Fitting a nanobody to the helix and strands of a BlaI-family regulator

This site asks a binder to handle two kinds of chemistry at once. A helix presents polar glutamines, while the neighbouring strands expose aliphatic side chains, backbone hydrogen-bonding groups and an arginine. A partner has to cover the greasy parts without leaving the polar ones buried and unpaired. The target is a BlaI/MecI/CopY family transcriptional regulator from Holdemanella, possibly just one domain of it.

Target: MKYIQFTKKENEIMDILWKHDVAMSANDIKLASKDLSINTIQQTLQKLLEIKYINVAGIGQNKKAITRLYRPVISEAEYVNSFIGEDTRAKISAYFVEHTDD

Starting nanobody: QVQLQESGGGLVQAGSSLRLACAATGSISSIKLMGWYRQAPGKQRGMVAIILDDDSTFYADSVKGRFTISRDNAKNTVYLQMNSLKPEDTATYYCHAAEEDKKNPDLYTDHYWGQGTQVTVSS

Predicted complex (target, then binder):
Amino acid sequence: MKYIQFTKKENEIMDILWKHDVAMSANDIKLASKDLSINTIQQTLQKLLEIKYINVAGIGQNKKAITRLYRPVISEAEYVNSFIGEDTRAKISAYFVEHTDD
Amino acid sequence: QVQLQESGGGLVQAGSSLRLACAATGSISSIKLMGWYRQAPGKQRGMVAIILDDDSTFYADSVKGRFTISRDNAKNTVYLQMNSLKPEDTATYYCHAAEEDKKNPDLYTDHYWGQGTQVTVSS
């Protein structure tokens, strides 16, 4: 297993980031979130950033402040695939070889 | 209490290169973002390049692939390598620095600016 399984809060934030094809600020994530507080989002983003599951992919600006914009580093496919065992991946690969055209 | 000193500007022909440097002095331990902005006559000041304390870099579309921002932490100096210069790159280039907001680490506030250095690119 290459990746750590997400908590509920981490999964919600990663789902938002994977669904949106743009870099998002903490506030953008808040607006897309159902129930997460801004403080929870900020704490969770810091953790995801530290373990390199997301990165700072852009900078937003206004007159007084610059903000971080986040994107996922890992894809949803990469994340899910990391929990599939090597034997299962080999069987999936063999299945596709047997069920595709020459 | 942060001072920024630019150097390296000048007049060059199109296609040439220049390297700008910005040395930071003073209470620099709180600086988490440095970068370069530029302003041409009659234009608004715009971001050119930013480097964060984790070495992440961001560029304006007009300079991607031609300009590279880098940092030397031992000298507290940020550089802008400007290659393949064009007349439209003519501007005053300002060094910029910002502190991370004390309450919200997603924000950079308390901005500092250098005096600017002129870059002129002739055709």

The structures and binding effects here are a model's presumably reasonable guesses, and none has been measured. Numbering runs sequentially along each chain, with no antibody scheme, and mutations are always in the nanobody. At the start, its CDR2 lies over target residues V56 to I59, while CDR3 pairs with the backbone of target I66 and R68 and reaches the helix at Q42 and Q46.

The first round is L52→K/N104→D. In CDR2, L52 grazes target V56, and in CDR3, N104 hydrogen-bonds to target Q42. The variant comes out far behind the starting design in the prediction, with no reliable pose. A lysine beside a hydrophobic patch could be costly, but the two mutations cannot be separated here.

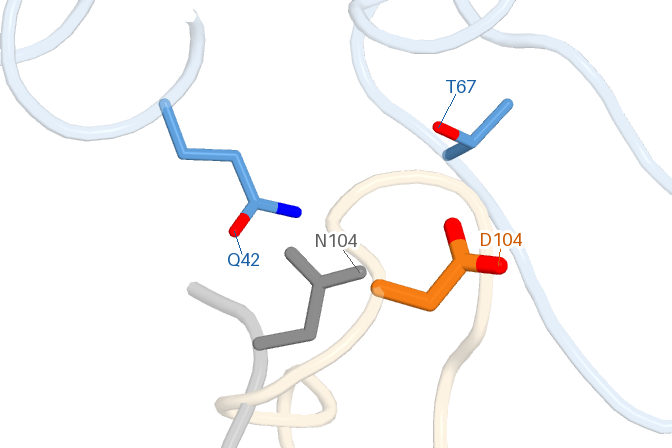
N104→D near target Q42 and T67, with the variant laid onto the earlier pose; old side chains are gray, new ones orange and target residues blue. Only one of the repeated predictions is pictured each time, with dashes for its possible hydrogen bonds; the description keeps to bonds found in a majority of the models.

Round two, I50→L/L52→I, swaps isomers in CDR2, where I50 rests on target I59 and L52 only brushes V56. This design is predicted to bind more tightly and becomes the best so far. L50 keeps the contact with I59, and I52 now packs against V56, suggesting a better fit of shape with the same hydrophobic chemistry.

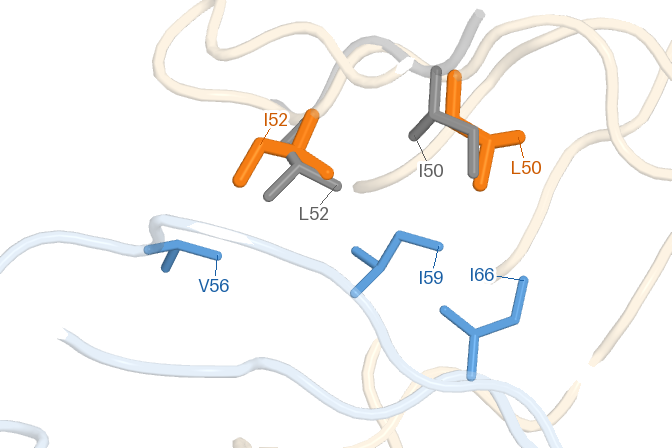
I50→L/L52→I with target V56, I59 and I66.

Next comes S56→N/D106→N. The nanobody's S56 hardly reaches target V56, whereas D106 in CDR3 hydrogen-bonds to target Q46 and Y70, packs on Y70 and pairs its backbone with R68. Predicted binding is much weaker, and the model cannot place the variant with confidence. Either mutation could be responsible.

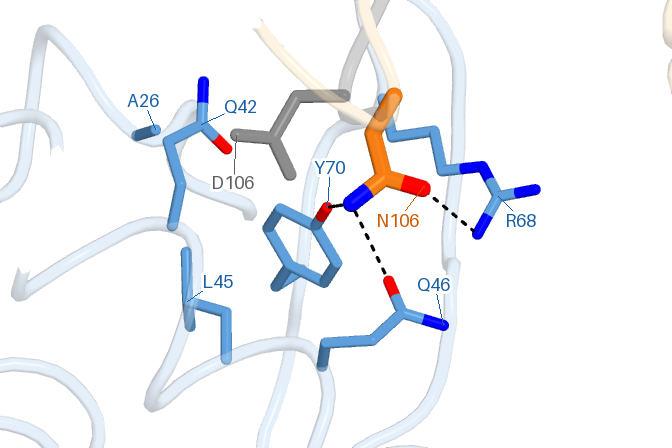
D106→N among target A26, Q42, L45, Q46, R68 and Y70.

In round four, I52→L/D54→E undoes the change at the position touching target V56 and lengthens a CDR2 acid that has no stable contact. It comes out behind in the prediction. L52 still packs on V56 and E54 finds no partner, while the nanobody's P105 loses a backbone hydrogen bond to target R68. The local contacts do not explain the decline.

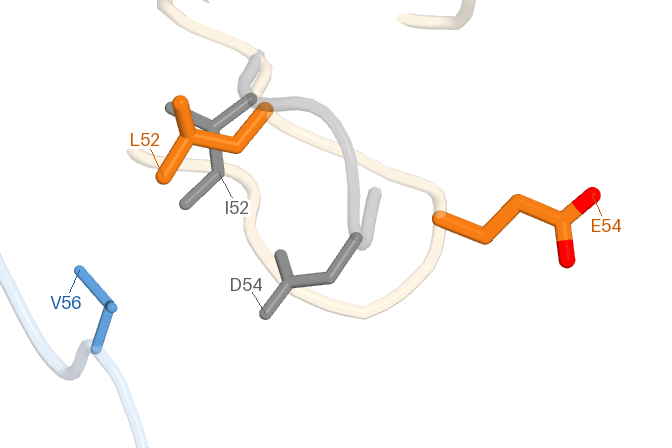
I52→L/D54→E with target V56.

Round five combines L33→A/N104→F/Y108→F. L33 in CDR1 packs on target I66, and N104 bonds to Q42. Y108 in CDR3 pairs with the I66 backbone, lies against I66 and R68, and hydrogen-bonds to R68. The combination is predicted to bind more weakly. A33 no longer reaches I66, F104 trades its hydrogen bond for packing on target I38 and Q42, and F108 keeps the packing and backbone pairing. Nanobody D53 gains a salt bridge to R68, but D106 shifts toward Q42 and loses its bond to Y70. Less cover for I66 and a disturbed CDR3 are both plausible costs.

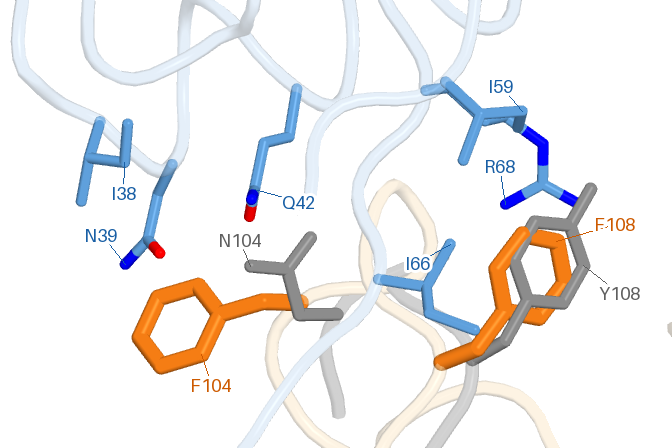
Y108→F and N104→F with target I38, N39, Q42, I59, I66 and R68.

Round six is F58→I/N104→Q/H111→Y. The CDR2 ring of F58 spans target V56 to I59, N104 bonds to Q42, and H111 in CDR3 touches I66 and bonds to the K64 backbone. The prediction puts this variant far behind and offers no trustworthy pose. Losing the broad aromatic face is one suspect among the three changes.

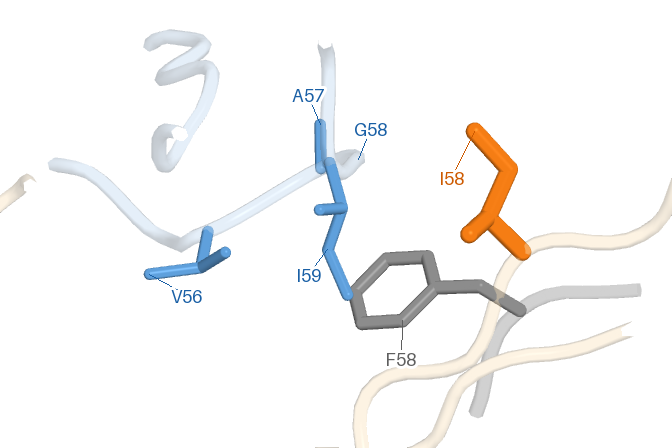
F58→I against target V56, A57, G58 and I59.

L50→M/T109→P then alters the leucine on target I59 and a CDR3 threonine that skims K64 and A65. Binding is predicted to be much weaker. M50 leaves I59 and only grazes I66, and the nanobody's framework residue Y37 loses its hydrogen bond to target Q61. P109 makes the same faint contacts as before, though proline may constrain the backbone next to the paired strand.

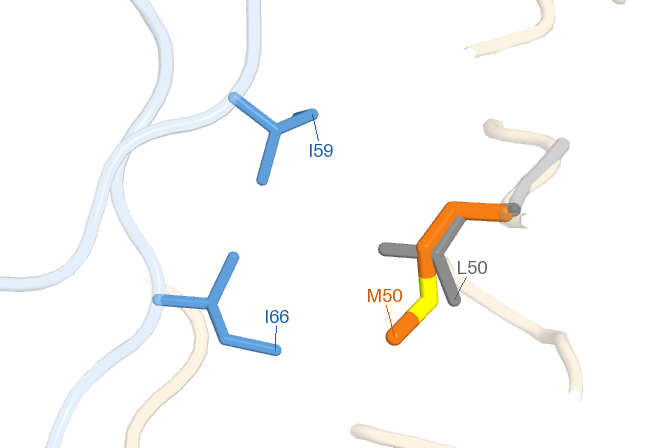
L50→M beside target I59 and I66.

Round eight, N104→D/D106→N/D110→I, falls entirely within CDR3. N104 bonds to target Q42, D106 holds Q46, R68 and Y70, and D110 has no lasting contact. This one comes out ahead in the prediction, and all three mutations are carried forward. D104 both bonds to and packs on Q42. N106 keeps the links to R68 and Y70 and touches target A26, though the Q46 bond is absent. I110 stays clear of the target, but its neighbour T109 settles on A65.

Both N104→D and D106→N appeared earlier in variants that fared badly, so neither is harmful in every setting. That casts suspicion on their former partners, L52→K and S56→N, although the charge may also need to move from 106 to 104 as a paired exchange.

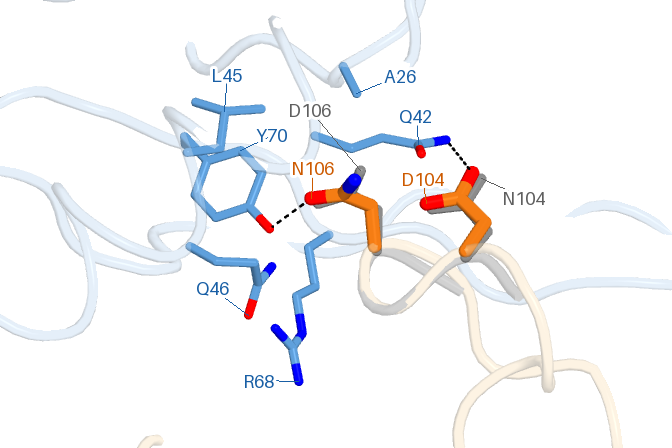
D106→N and N104→D with target A26, Q42, L45, Q46, R68 and Y70.

Round nine tests L107→I/Y108→F, where L107 lies on target T67 and Y108 packs on I66 and R68, hydrogen-bonding to the latter. Tighter binding is predicted, making this the best design so far. Packing and backbone pairing survive, and the lost tyrosine bond is accompanied by a salt bridge from nanobody D53 to R68. The same bridge appeared with F108 in round five, so removing the hydroxyl may free the arginine for another partner. Isoleucine's preference for extended backbone could also help.

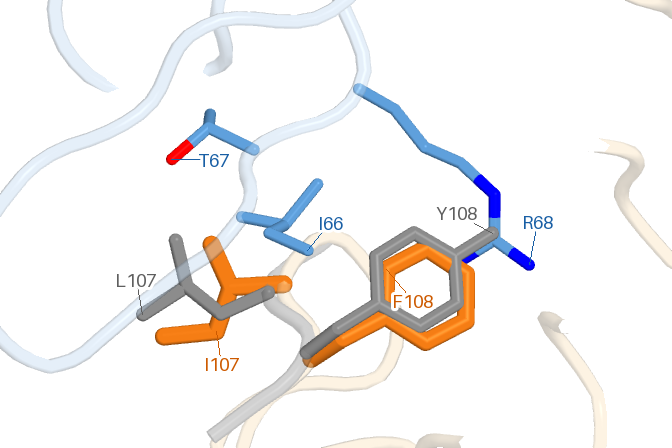
Y108→F and L107→I along target I66, T67 and R68.

In L33→P/E100→R, the residues replaced are the leucine on target I66 and the CDR3 glutamate that forms a salt bridge with R68. The variant falls far behind in the prediction, without a credible pose. Facing one arginine with another should be repulsive, and proline may distort CDR1 as well.

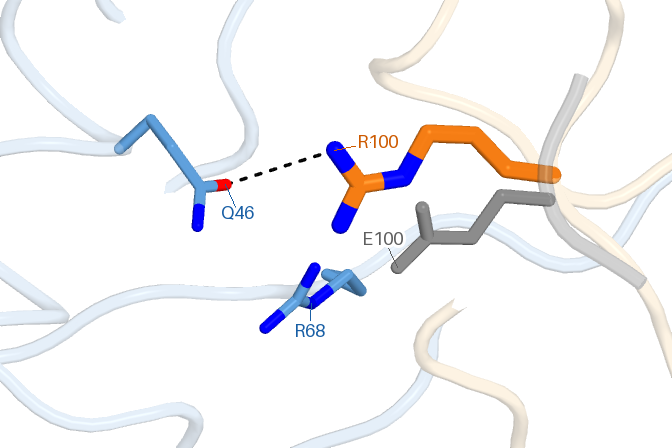
E100→R near target Q46 and R68.

Round eleven, D55→N/S56→G, changes a CDR2 aspartate with no steady partner and the serine that brushes target V56. The pair is predicted to bind more tightly and is kept. N55 packs on V56 and hydrogen-bonds to R68, while G56 makes no stable contact. Nanobody I52 lets go of V56 and the D53 salt bridge disappears, but L50 reaches target I66, and N106 gains packing on Q46 and a bond to the Q42 backbone. Glycine may allow a turn that brings the asparagine into place.

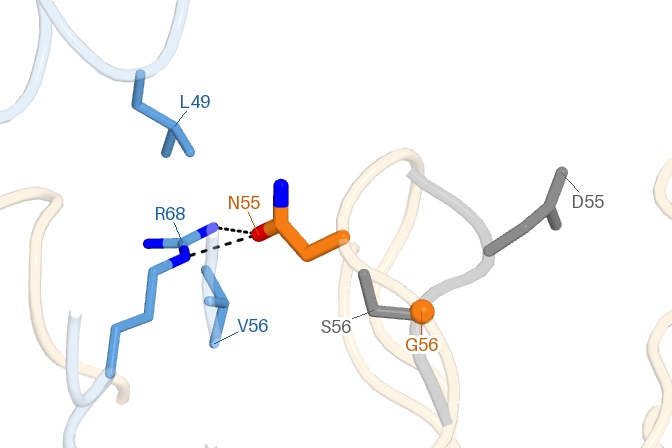
D55→N/S56→G with target L49, V56 and R68, the old binder laid onto the new pose.

L33→Y/F58→L follows, changing the leucine on target I66 and the ring over V56, G58 and I59. Predicted binding drops sharply. Y33 touches both I59 and I66, but L58 does not reach I59. Nanobody N55 loses V56 and R68, and L50 loses I66, while the older I52 and D53 contacts return. Moving the aromatic bulk seems to unseat CDR2.

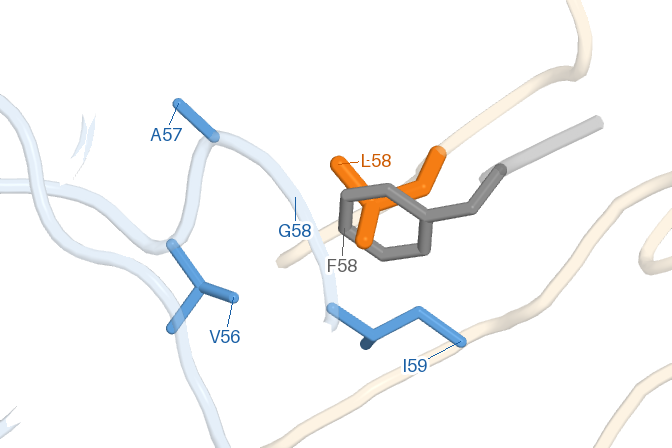
F58→L over target V56, A57, G58 and I59.

Round thirteen is L50→I/F58→M/N106→R. L50 touches target I59 and I66, F58 covers the neighbouring strand, and N106 ties together Q42, Q46, R68 and Y70. This variant is predicted to bind far more weakly. I50 loses I66 and M58 loses V56. R106 reaches instead to target N27, I38 and Q42, giving up the backbone pairing with R68. Nanobody Y37 and N55 lose their hydrogen bonds, and its K32 ends up near the like charge of R68. The damage looks spread across the interface.

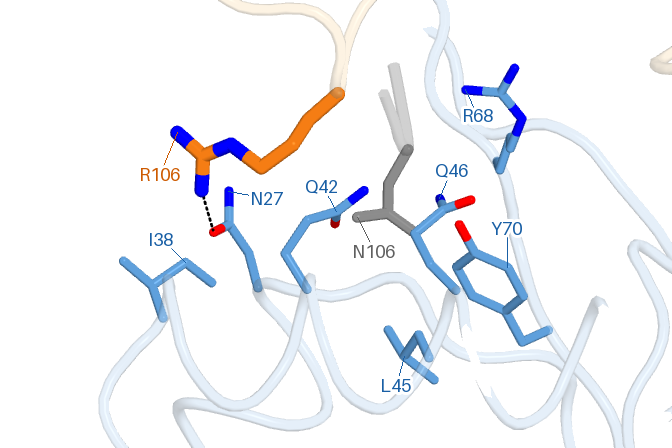
N106→R among target N27, I38, Q42, L45, Q46, R68 and Y70.

N55→S/D104→G shrinks the asparagine on target V56 and R68 and removes the side chain that holds Q42. The result is far behind in the prediction. S55 retains both contacts, and nanobody D54 even gains a salt bridge to R68. However, G104 hardly meets Q42, P105 leaves Q46, N106 loses its bond to the Q42 backbone, and L50 loses I66. A looser CDR3 grip on the helix is the likelier cause.

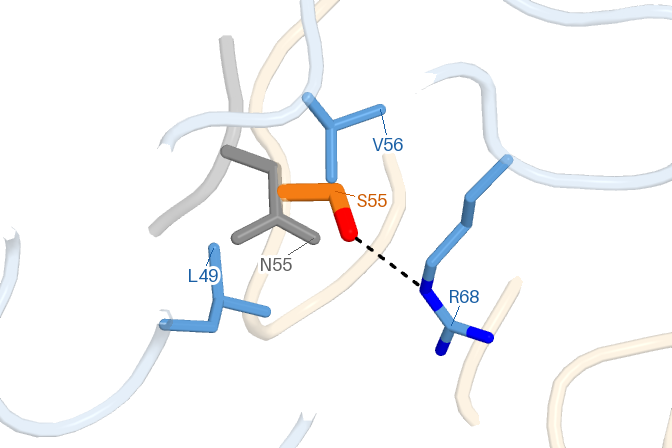
N55→S with target L49, V56 and R68.

Round fifteen makes N106→S/F108→H/T109→I. N106 bridges the target's helix and strands, F108 lies on I66 and R68, and T109 touches A65. Much weaker binding is predicted, and no convincing pose emerges. Serine may be too short for the bridging role and histidine too polar for I66, but neither is tested alone.

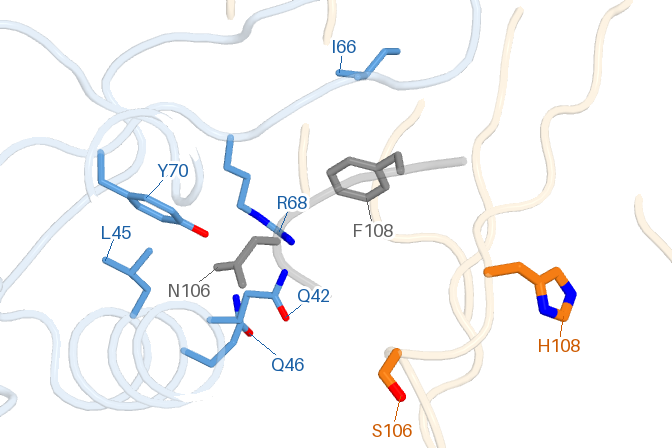
N106→S and F108→H with target Q42, L45, Q46, I66, R68 and Y70, the variant laid onto the earlier pose.

Round sixteen, I28→T/K32→R, changes CDR1 residues that make no steady contact with the target. It comes out about level in the prediction and is not adopted. Neither new side chain engages the target, which fits the lack of effect.

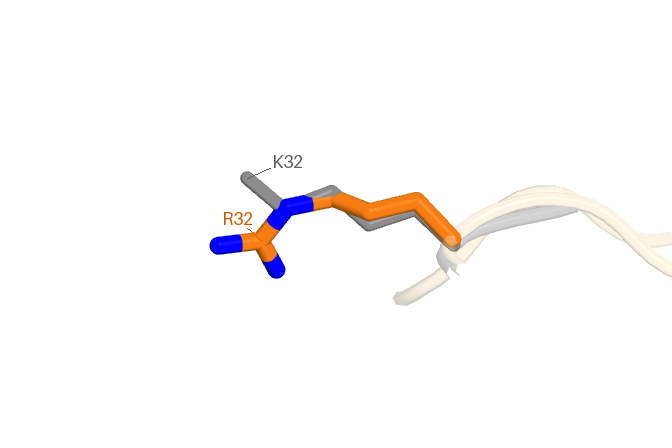
K32→R, with no target residue close enough to be drawn.

The best design overall is the one from round eleven, carrying I50→L/L52→I/D55→N/S56→G/N104→D/D106→N/L107→I/Y108→F/D110→I. It has a confidently modelled interface and comes out far ahead of the start in the prediction.

Final nanobody: QVQLQESGGGLVQAGSSLRLACAATGSISSIKLMGWYRQAPGKQRGMVALIIDDNGTFYADSVKGRFTISRDNAKNTVYLQMNSLKPEDTATYYCHAAEEDKKDPNIFTIHYWGQGTQVTVSS

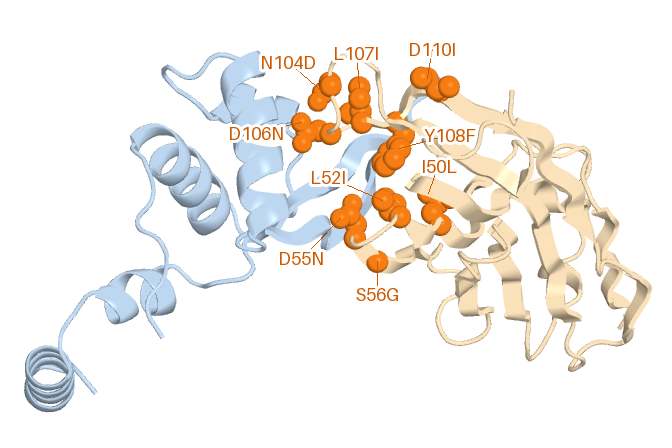
The whole final complex, with the target pale blue, the nanobody pale orange and side chains that differ from the start as orange spheres.

What the predictions favor against this target is well-fitted hydrophobic cover for its strands: leucines at nanobody positions 33 and 50 and phenylalanines at 58 and 108, over target V56, I59 and I66, with I107 on T67. They also favor CDR3 backbone pairing with target I66 and R68, compact polar side chains such as D104 and N106 toward Q42, Q46 and Y70, and the acid E100 and the amide N55 around R68. Nanobody Y37 and H111 add hydrogen bonds to target Q61 and the K64 backbone.

The predictions argue against giving up the ring at nanobody position 58, placing positive charge at 52, 100 or 106, putting proline at 33 or 109, or stripping the side chain from 104. Every mutation here was tested in company, so these preferences are inferences, and one that does poorly in one combination may still be useful in another.